Nanobody design against fibronectin binding protein A

The target was fibronectin binding protein A from Bacillota, possibly a single domain of it: MILVGKNNKQNDYLTNKLARNQELWFHVKDLPGSHVVIQSTEPDETSIQEAAMIAAYYSKARLSGSVPVDATLVKNVKKPNGSKPGYVIYDNQTTYFTTPDEDTVLKLREA

The starting nanobody, numbered sequentially like the target, was: QVQLQESGGGLVQAGGSLRLSCAASGSTSSINDMGWYRQAPGKEREFVAGISNDGRTNYADSVKGRFTISRDNDTVYLQMNSLKPEDTAVYYCAAIVFRGGRLPELEFYWGQGTQVTVSS

Modelled complex:
């Protein structure tokens, strides 16, 4: 499963309560966007590319043709003390370039 | 399609214990996580404890070592020990449901709440 937070409360819950340290976390680089987690410790390449595309789709870069998306392990994602729900900092990322694809997102939601 | 009913709240003296219960009904086989939040007067609702289908638990730092969450099928419990006046709040049961397949919708369900009051 690929999990997506669709508001600040869902992003906070997904990243800080539900996700496990060794799962992959995705977020669009330097823009507002959803937190995305693959619920697997050994995701295949297809799942990684889908999660990156989903993060780009649920972001301020939704209409762009080449969107940088950062991926890192959940253990590398931290909520600073006193920060608002959904705010995090992270490091050790790999950046994927992807194009949002609404038809694919709709198919994945229906599967 | 999930209904949650809390029970077990009440008045207790500081240092005492209470056990909250939350029974889920309806489409309960789709529940992924259950847990407890609380809201004190004039404050935002805050996470207290959660338990997943595989038994993994999480606790707020303010309750670690004092509260224990457990689950028996569709009922979740919160054992609250060494209670303090600052634990006074309405306690809400929550259920998180995954709806769909590979990219599910996350749905949050809430109970109506049960009052816990800790007097000094």
């Amino acid at each position: 499963m690929i999990l997506v937070g669709k508001n600040n409360k869902q992003n906070d819950y997904l990243t800080n309560k539900l996700a496990r340290n060794q799962e992959l976390w995705f977020h669009v680089k330097d823009l507002p966007g959803s937190h995305v987690v693959i619920q697997s410790t050994e995701p295949d390449e297809t799942s990684i590319q889908e999660a990156a595309m989903i993060a780009a789709y649920y972001s301020k870069a939704r209409l762009s043709g080449s969107v940088p998306v950062d991926a890192t392990l959940v253990k590398n994602v931290k909520k600073p003390n006193g920060s608002k729900p959904g705010y995090v900092i992270y490091d050790n990322q790999t950046t994927y370039f992807t194009t949002p694809d609404e038809d694919t997102v709709l198919k994945l939601r229906e599967a | 399609q999930v209904q949650l009913q809390e029970s077990g709240g009440g008045l207790v003296q500081a240092g005492g214990s209470l056990r909250l219960s939350c029974a889920a009904s309806g489409s309960t086989s789709s529940i992924n996580d259950m847990g407890w939040y609380r809201q004190a007067p004039g404050k935002e609702r805050e996470f207290v404890a959660g338990i997943s289908n595989d038994g993994r638990t999480n606790y707020a730092d303010s309750v670690k070592g004092r509260f224990t969450i457990s689950r028996d099928n569709d009922t979740v419990y919160l054992q609250m020990n060494s209670l303090k006046p600052e634990d006074t709040a309405v306690y809400y049961c929550a259920a998180i449901v995954f709806r769909g397949g590979r990219l599910p919708e996350l749905e949050f369900y809430w109970g109506q709440g049960t009052q816990v009051t800790v007097s000094s």

Nothing was measured in a laboratory, so every structure and outcome here is a computed prediction.

Round 1 put glutamate in place of the binder's Arg56, in CDR2, and was predicted to reduce affinity. The arginine had lain against target Arg20, despite their like charges, and hydrogen-bonded to the backbone of target Leu18. Glutamate kept only the Arg20 contact. It cannot donate to a backbone carbonyl, which probably mattered more than its complementary charge.

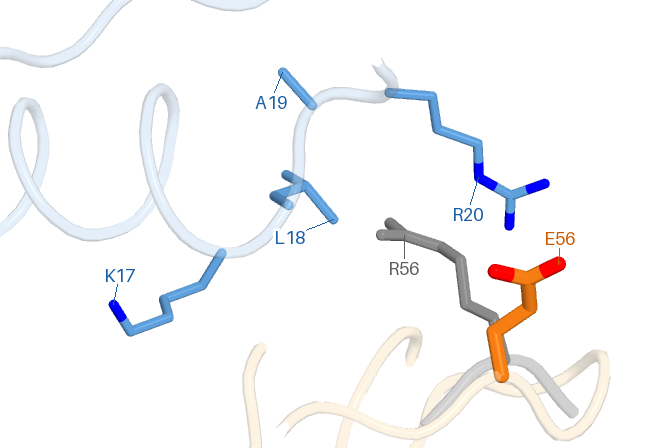
Glutamate in place of Arg56 near target Leu18 and Arg20, with the old side chain gray, the new one orange and target residues blue. The close-ups each come from a single predicted structure, whose polar contacts are dashed; a bond that most other predictions lack is treated as absent in the text.

With aspartate in place of Leu106, in CDR3, the round 2 binder was predicted to fall far below the parent. Leucine had only grazed target Leu3 and Gln10, yet the variant could not be placed reliably on the target. Those light contacts did not explain so large a loss.

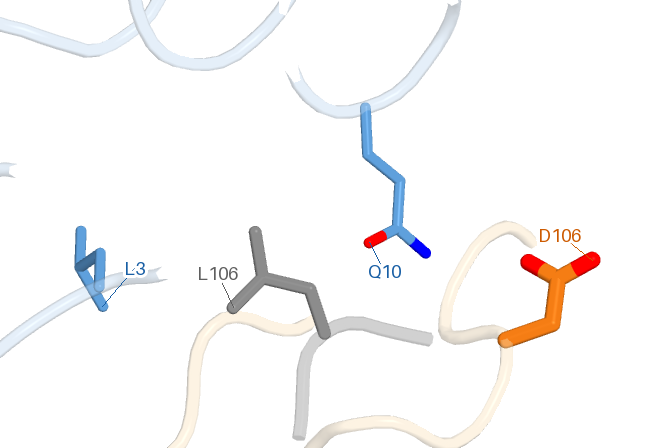
Aspartate in place of Leu106, laid onto the parent's pose beside target Leu3 and Gln10.

In round 3, glutamate in place of Leu103, also in CDR3, was expected to lower affinity sharply. Leucine had nestled among target Ile2, Val4, Ile54, Leu108 and Arg109, and the variant had no dependable binding geometry. Burying a charge in this largely hydrophobic pocket was probably too costly.

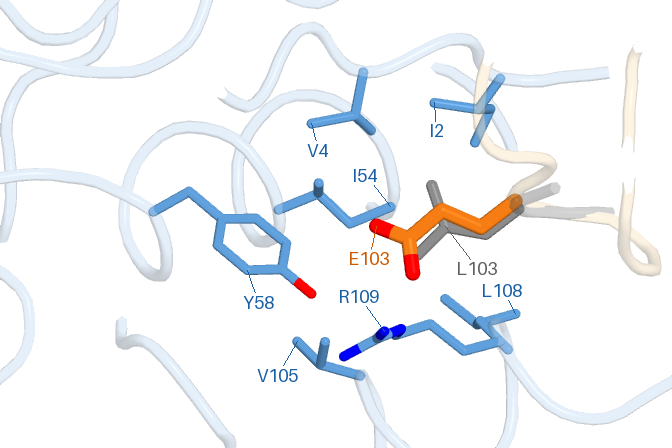
Glutamate in place of Leu103 among target Ile2, Val4, Ile54, Leu108 and Arg109.

Round 4, tyrosine in place of Arg102 in CDR3, was classed as a predicted improvement and became the parent. Arginine had formed a salt bridge with target Glu50. Tyrosine hydrogen-bonded to it instead, kept the bonds to target Ser47 and the Ile2 backbone, and added contact with target Met1, Ile2 and Glu50. The broader packing may have outweighed losing both the salt bridge and the backbone bond from binder Leu103 to target Leu108.

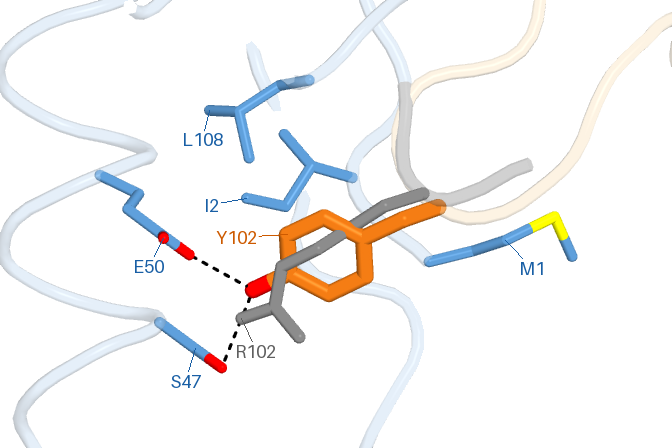
Tyrosine in place of Arg102 beside target Met1, Ile2, Ser47, Glu50 and Leu108.

For round 5, isoleucine in place of Asn58 in CDR2 with serine in place of Tyr102, the predicted outcome was a loss of affinity. Isoleucine touched target Lys17 but lacked asparagine's hydrogen bond to its backbone. Serine gave up tyrosine's contacts, making just a backbone bond with target Leu108. Either could have been responsible, and small gains elsewhere in CDR3 did not compensate.

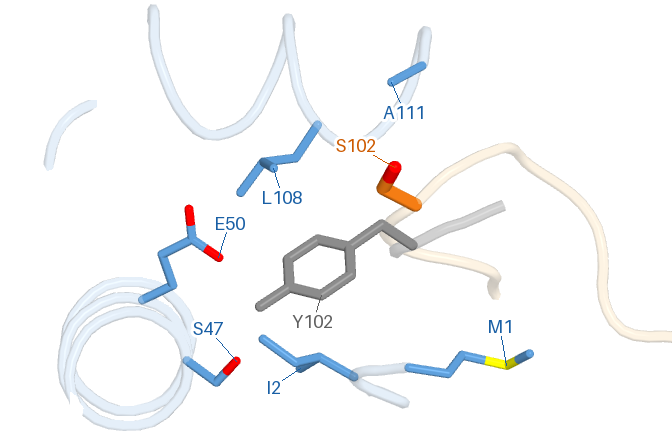
Serine in place of Tyr102 near target Met1, Ile2, Ser47, Glu50 and Leu108.

Round 6 combined threonine in place of Ser52 in CDR2 with leucine in place of Phe98 in CDR3, a pair predicted to enhance affinity, and both were carried forward. Position 52 had no persistent target contact before or after. Phenylalanine had covered target Met1, Leu3 and Leu18, whereas leucine reached only Leu3. Binder Leu106 and Phe108 gained contact with target Gln10 and Lys9 respectively, but the contacts gave no clear reason to credit either change.

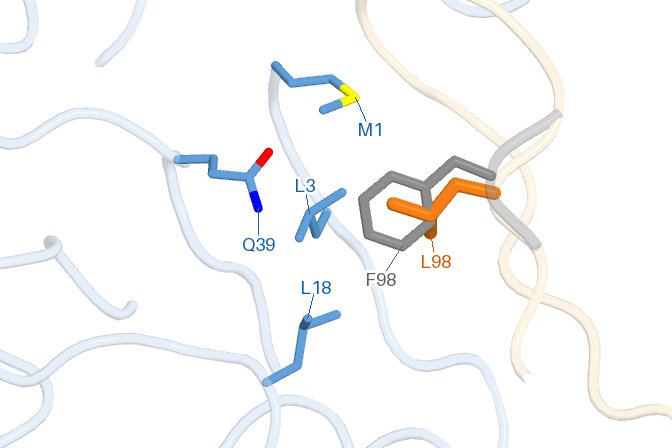
Leucine in place of Phe98 beside target Met1, Leu3 and Leu18.

With arginine in place of Tyr102 and valine in place of Pro104, the round 7 binder was predicted to outperform the parent and replaced it. Arginine restored the salt bridge to target Glu50 and bonded to Ser47 and the Leu108 backbone. Valine kept proline's contacts with target Met1 and Leu3 while adding backbone hydrogen bonds to Ile2 and Val4, and binder Gly101 gained one to target Arg109. Unlike proline, valine has a backbone NH, which plausibly helped CDR3 pair with the target's N-terminal strand, although the changes were not tested separately.

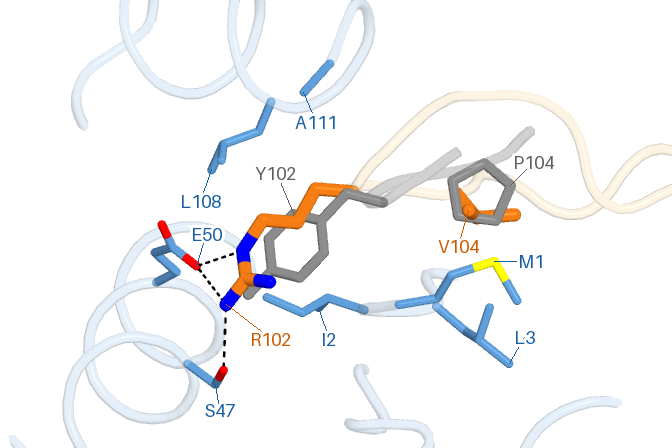
Arginine in place of Tyr102 and valine in place of Pro104, near target Met1, Ile2, Leu3, Ser47 and Glu50.

In round 8, tryptophan in place of Arg56 was expected to lower affinity. Arginine by then hydrogen-bonded to the backbones of target Lys17 and Leu18 and rested against Arg20. Tryptophan made no lasting contact, suggesting that a rigid ring could not replace a long, flexible donor.

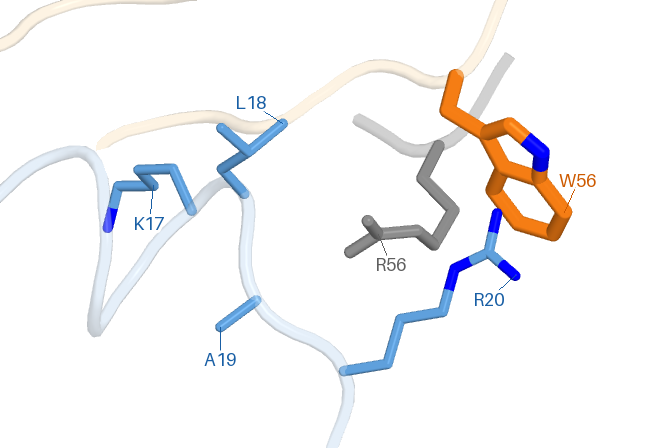
Tryptophan in place of Arg56 near target Lys17, Leu18 and Arg20.

Round 9, alanine in place of Val104, was classed as a predicted gain and became the parent. Alanine lost valine's contact with target Leu3 but kept Met1 and the backbone bonds to Ile2 and Val4. Binder Leu98 and Leu103 regained contact with target Leu3 and Ile2 respectively. The smaller side chain may have let these neighbours settle closer while the strand pairing held.

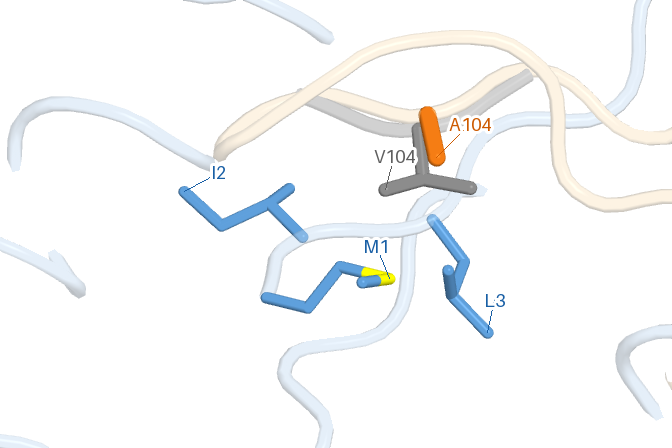
Alanine in place of Val104 beside target Met1, Ile2 and Leu3.

For round 10, phenylalanine in place of Leu98, the prediction was essentially no change in affinity, and leucine stayed. The ring touched target Met1 and Leu18 as well as Leu3, without evident benefit. Either hydrophobic residue seemed adequate, which cautioned against crediting leucine alone for round 6.

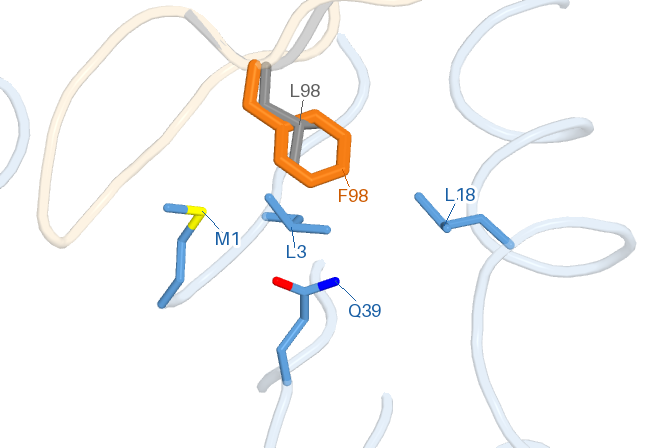
Phenylalanine in place of Leu98 beside target Met1, Leu3 and Leu18.

Round 11 put tyrosine in place of Leu103, a change predicted to be about neutral, and it was not kept. Tyrosine occupied the same pocket and added hydrogen bonds to target Tyr58 and the backbone of target Val105. However, the backbone bond to target Leu108 disappeared, and binder Glu105 lost its own bond to Tyr58. Gains and losses apparently cancelled.

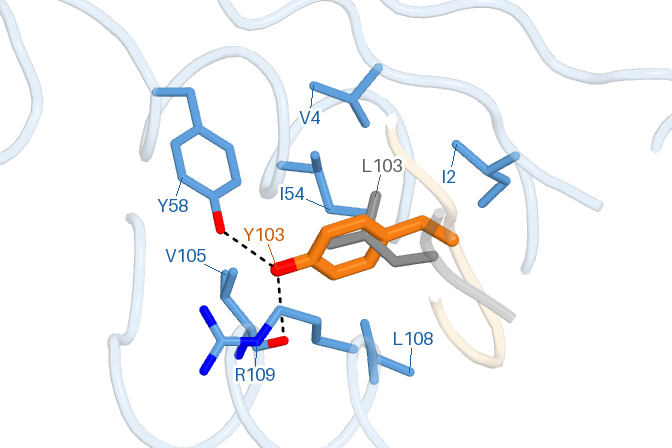
Tyrosine in place of Leu103 among target Ile2, Val4, Ile54, Tyr58, Val105 and Leu108.

With glutamate in place of Asp33 in CDR1 and tyrosine in place of Leu106, the round 12 binder was predicted to fall well short of the parent. Glutamate preserved the hydrogen bond to target Tyr13. Leu106 had by then settled against target Gln10 and Leu14, with a backbone bond to Val4; tyrosine lost that bond and lay against target Leu3, Tyr13 and Leu18 instead. Binder Arg56 and Asn58 also lost their bonds to the target's Lys17 backbone. Either larger side chain might have displaced the binder.

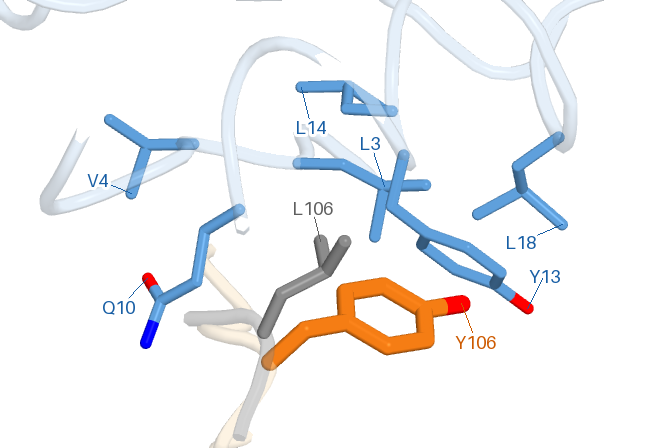
Tyrosine in place of Leu106 among target Leu3, Val4, Gln10, Tyr13, Leu14 and Leu18.

In round 13, isoleucine in place of Arg56 was expected to weaken binding. Isoleucine merely brushed target Arg20, the bonds to the target's Lys17 and Leu18 backbones were gone, and binder Asp54 lost its salt bridge to Arg20. Like glutamate and tryptophan, it failed to reproduce arginine's hydrogen bonding, the likeliest common cause.

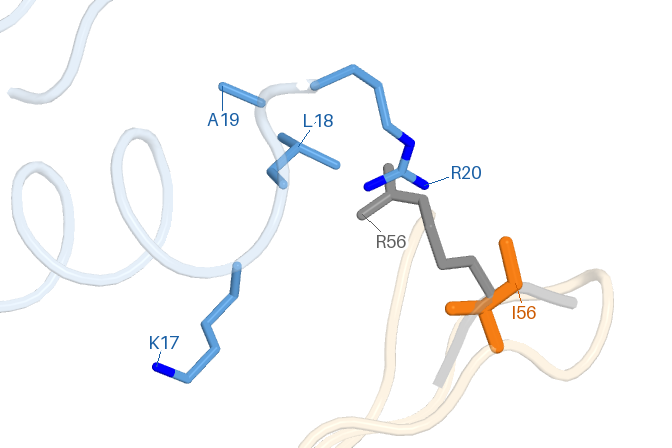
Isoleucine in place of Arg56 near target Lys17, Leu18 and Arg20.

Round 14, lysine in place of Gly101 in CDR3 with phenylalanine in place of Leu106, was classed as a predicted loss. Lysine touched target Glu110 and Ala111 but lacked glycine's backbone bond to Arg109. Phenylalanine spread onto target Val4, Tyr13 and Leu18 yet, like tyrosine, lost the backbone bond to Val4. Extra surface contact apparently did not repay the lost backbone pairing, though the blame could not be divided.

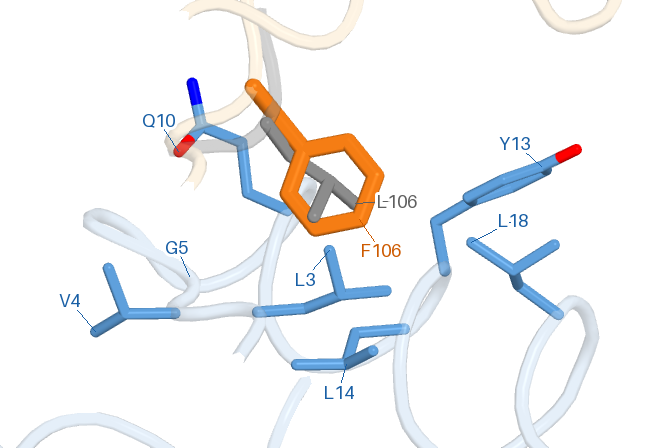
Phenylalanine in place of Leu106 among target Val4, Gln10, Tyr13, Leu14 and Leu18.

For round 15, glycine in place of Leu98, the predicted outcome was a large loss of affinity. Contact with target Leu3 vanished, as did that between binder Trp110 and target Lys9. Removing the side chain probably uncovered a hydrophobic patch and may also have loosened CDR3.

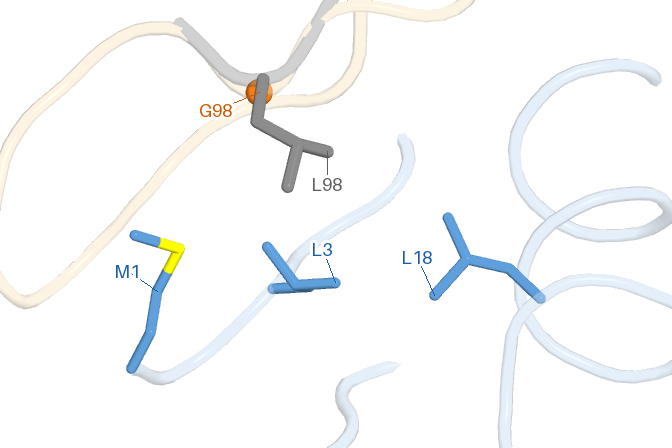
Glycine in place of Leu98 near target Met1, Leu3 and Leu18.

Round 16 put aspartate in place of Arg102 and was predicted to leave affinity about the same, so arginine stayed. The salt bridge to target Glu50 and the bond to Ser47 were lost, but the backbone bonds to target Ile2 and Leu108 survived, and aspartate touched Leu108 and Ala111. Tolerance of a charge reversal suggested that the main chain mattered more than the salt bridge in this parent.

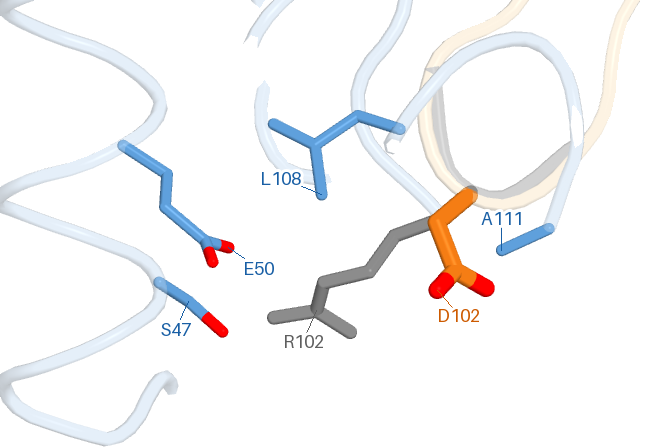
Aspartate in place of Arg102 near target Ser47, Glu50, Leu108 and Ala111.

With lysine in place of Asp33, the round 17 binder was predicted to be far weaker than the parent. Lysine still touched and hydrogen-bonded to target Tyr13, but binder Arg56 and Asn58 lost their bonds to the target's Lys17 backbone. The same bonds had gone in round 12, with glutamate here, so a longer side chain of either charge may have disturbed the seating of CDR2.

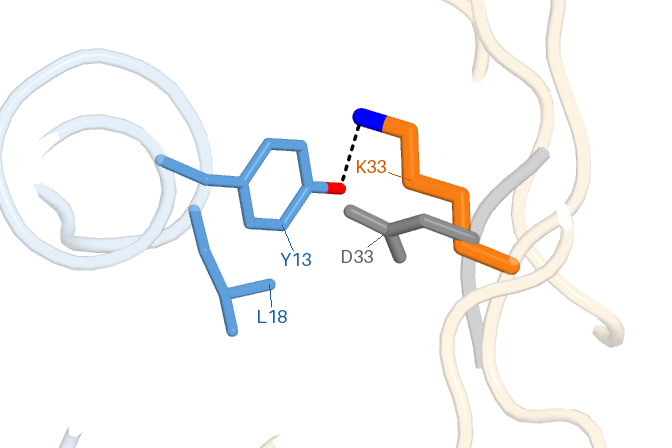
Lysine in place of Asp33 near target Tyr13 and Leu18.

In round 18, valine in place of Ile96 with serine in place of Leu98, both in CDR3, was expected to lower affinity steeply. Valine retained the contact with target Tyr13, whereas serine only skimmed target Met1 and Leu3. Binder Asn58 lost its bond to target Lys17, and binder Trp110 left target Lys9. The resemblance to round 15 pointed to position 98, without clearing valine.

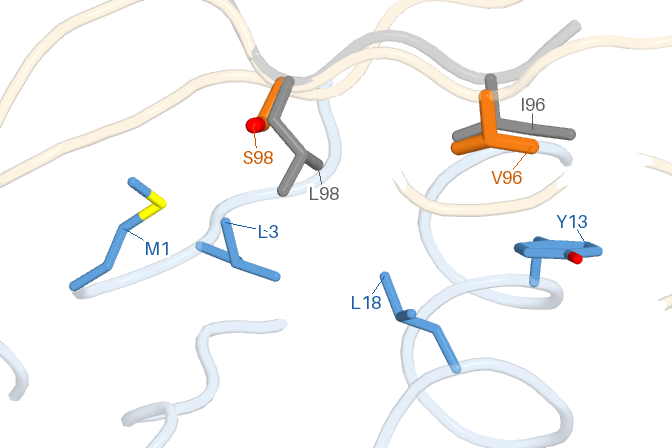
Valine in place of Ile96 and serine in place of Leu98, near target Met1, Leu3, Tyr13 and Leu18.

Round 19, isoleucine in place of both Leu103 and Leu106, was classed as a predicted loss. Ile106 reproduced leucine's contacts, while Ile103 picked up target Val105 but no longer reached target Ile2 and Val4. Branching near the backbone may have suited that pocket poorly, though neither change was isolated.

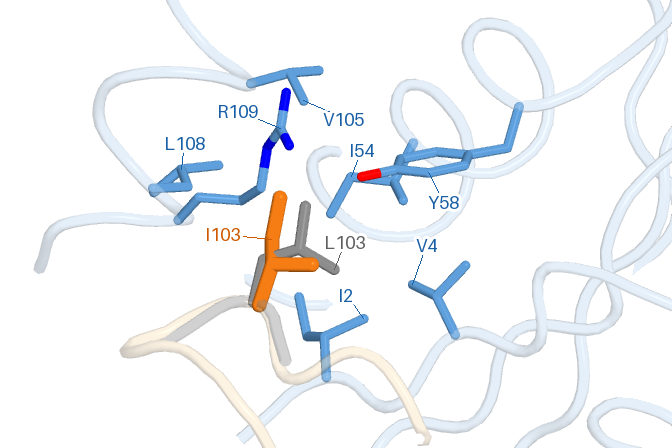
Isoleucine in place of Leu103 among target Ile2, Val4, Ile54, Val105 and Leu108.

The best design was the round 9 nanobody, with threonine in place of Ser52, leucine in place of Phe98 and alanine in place of Pro104. Its interface was modelled with confidence, and it was predicted to bind far better than the starting design: QVQLQESGGGLVQAGGSLRLSCAASGSTSSINDMGWYRQAPGKEREFVAGITNDGRTNYADSVKGRFTISRDNDTVYLQMNSLKPEDTAVYYCAAIVLRGGRLAELEFYWGQGTQVTVSS

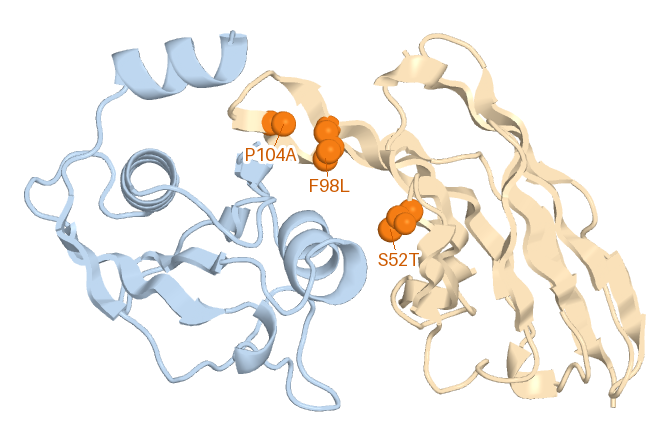
The whole final complex, with the target pale blue, the binder pale orange and side chains that differ from the start as orange spheres.

Overall, the predictions favored a CDR3 whose backbone paired with target Ile2 and Val4 on one side and Leu108 and Arg109 on the other. Binder position 104 did best with small alanine, which has the NH that proline lacks. Position 103 needed a large, uncharged side chain, leucine or tyrosine, in the pocket around target Val4, Ile54 and Leu108. Position 98 needed leucine or phenylalanine over target Leu3, and position 106 did best with leucine against target Gln10 and Leu14. Position 102 was permissive, accepting arginine, tyrosine or aspartate, depending on the parent.

Outside CDR3, the predictions favored short Asp33 against target Tyr13 and hydrogen-bond donors, Arg56 and Asn58, facing the target's Lys17 and Leu18 backbone. They argued against acidic residues at binder positions 103 and 106, very small ones at 98, longer ones at 33, and replacing Arg56 merely because it sat near target Arg20. Aromatic rings at 106 also looked unpromising, though they were only tried alongside other changes. Extra side-chain contact generally brought no predicted gain when it cost the backbone pairing along the target's strand.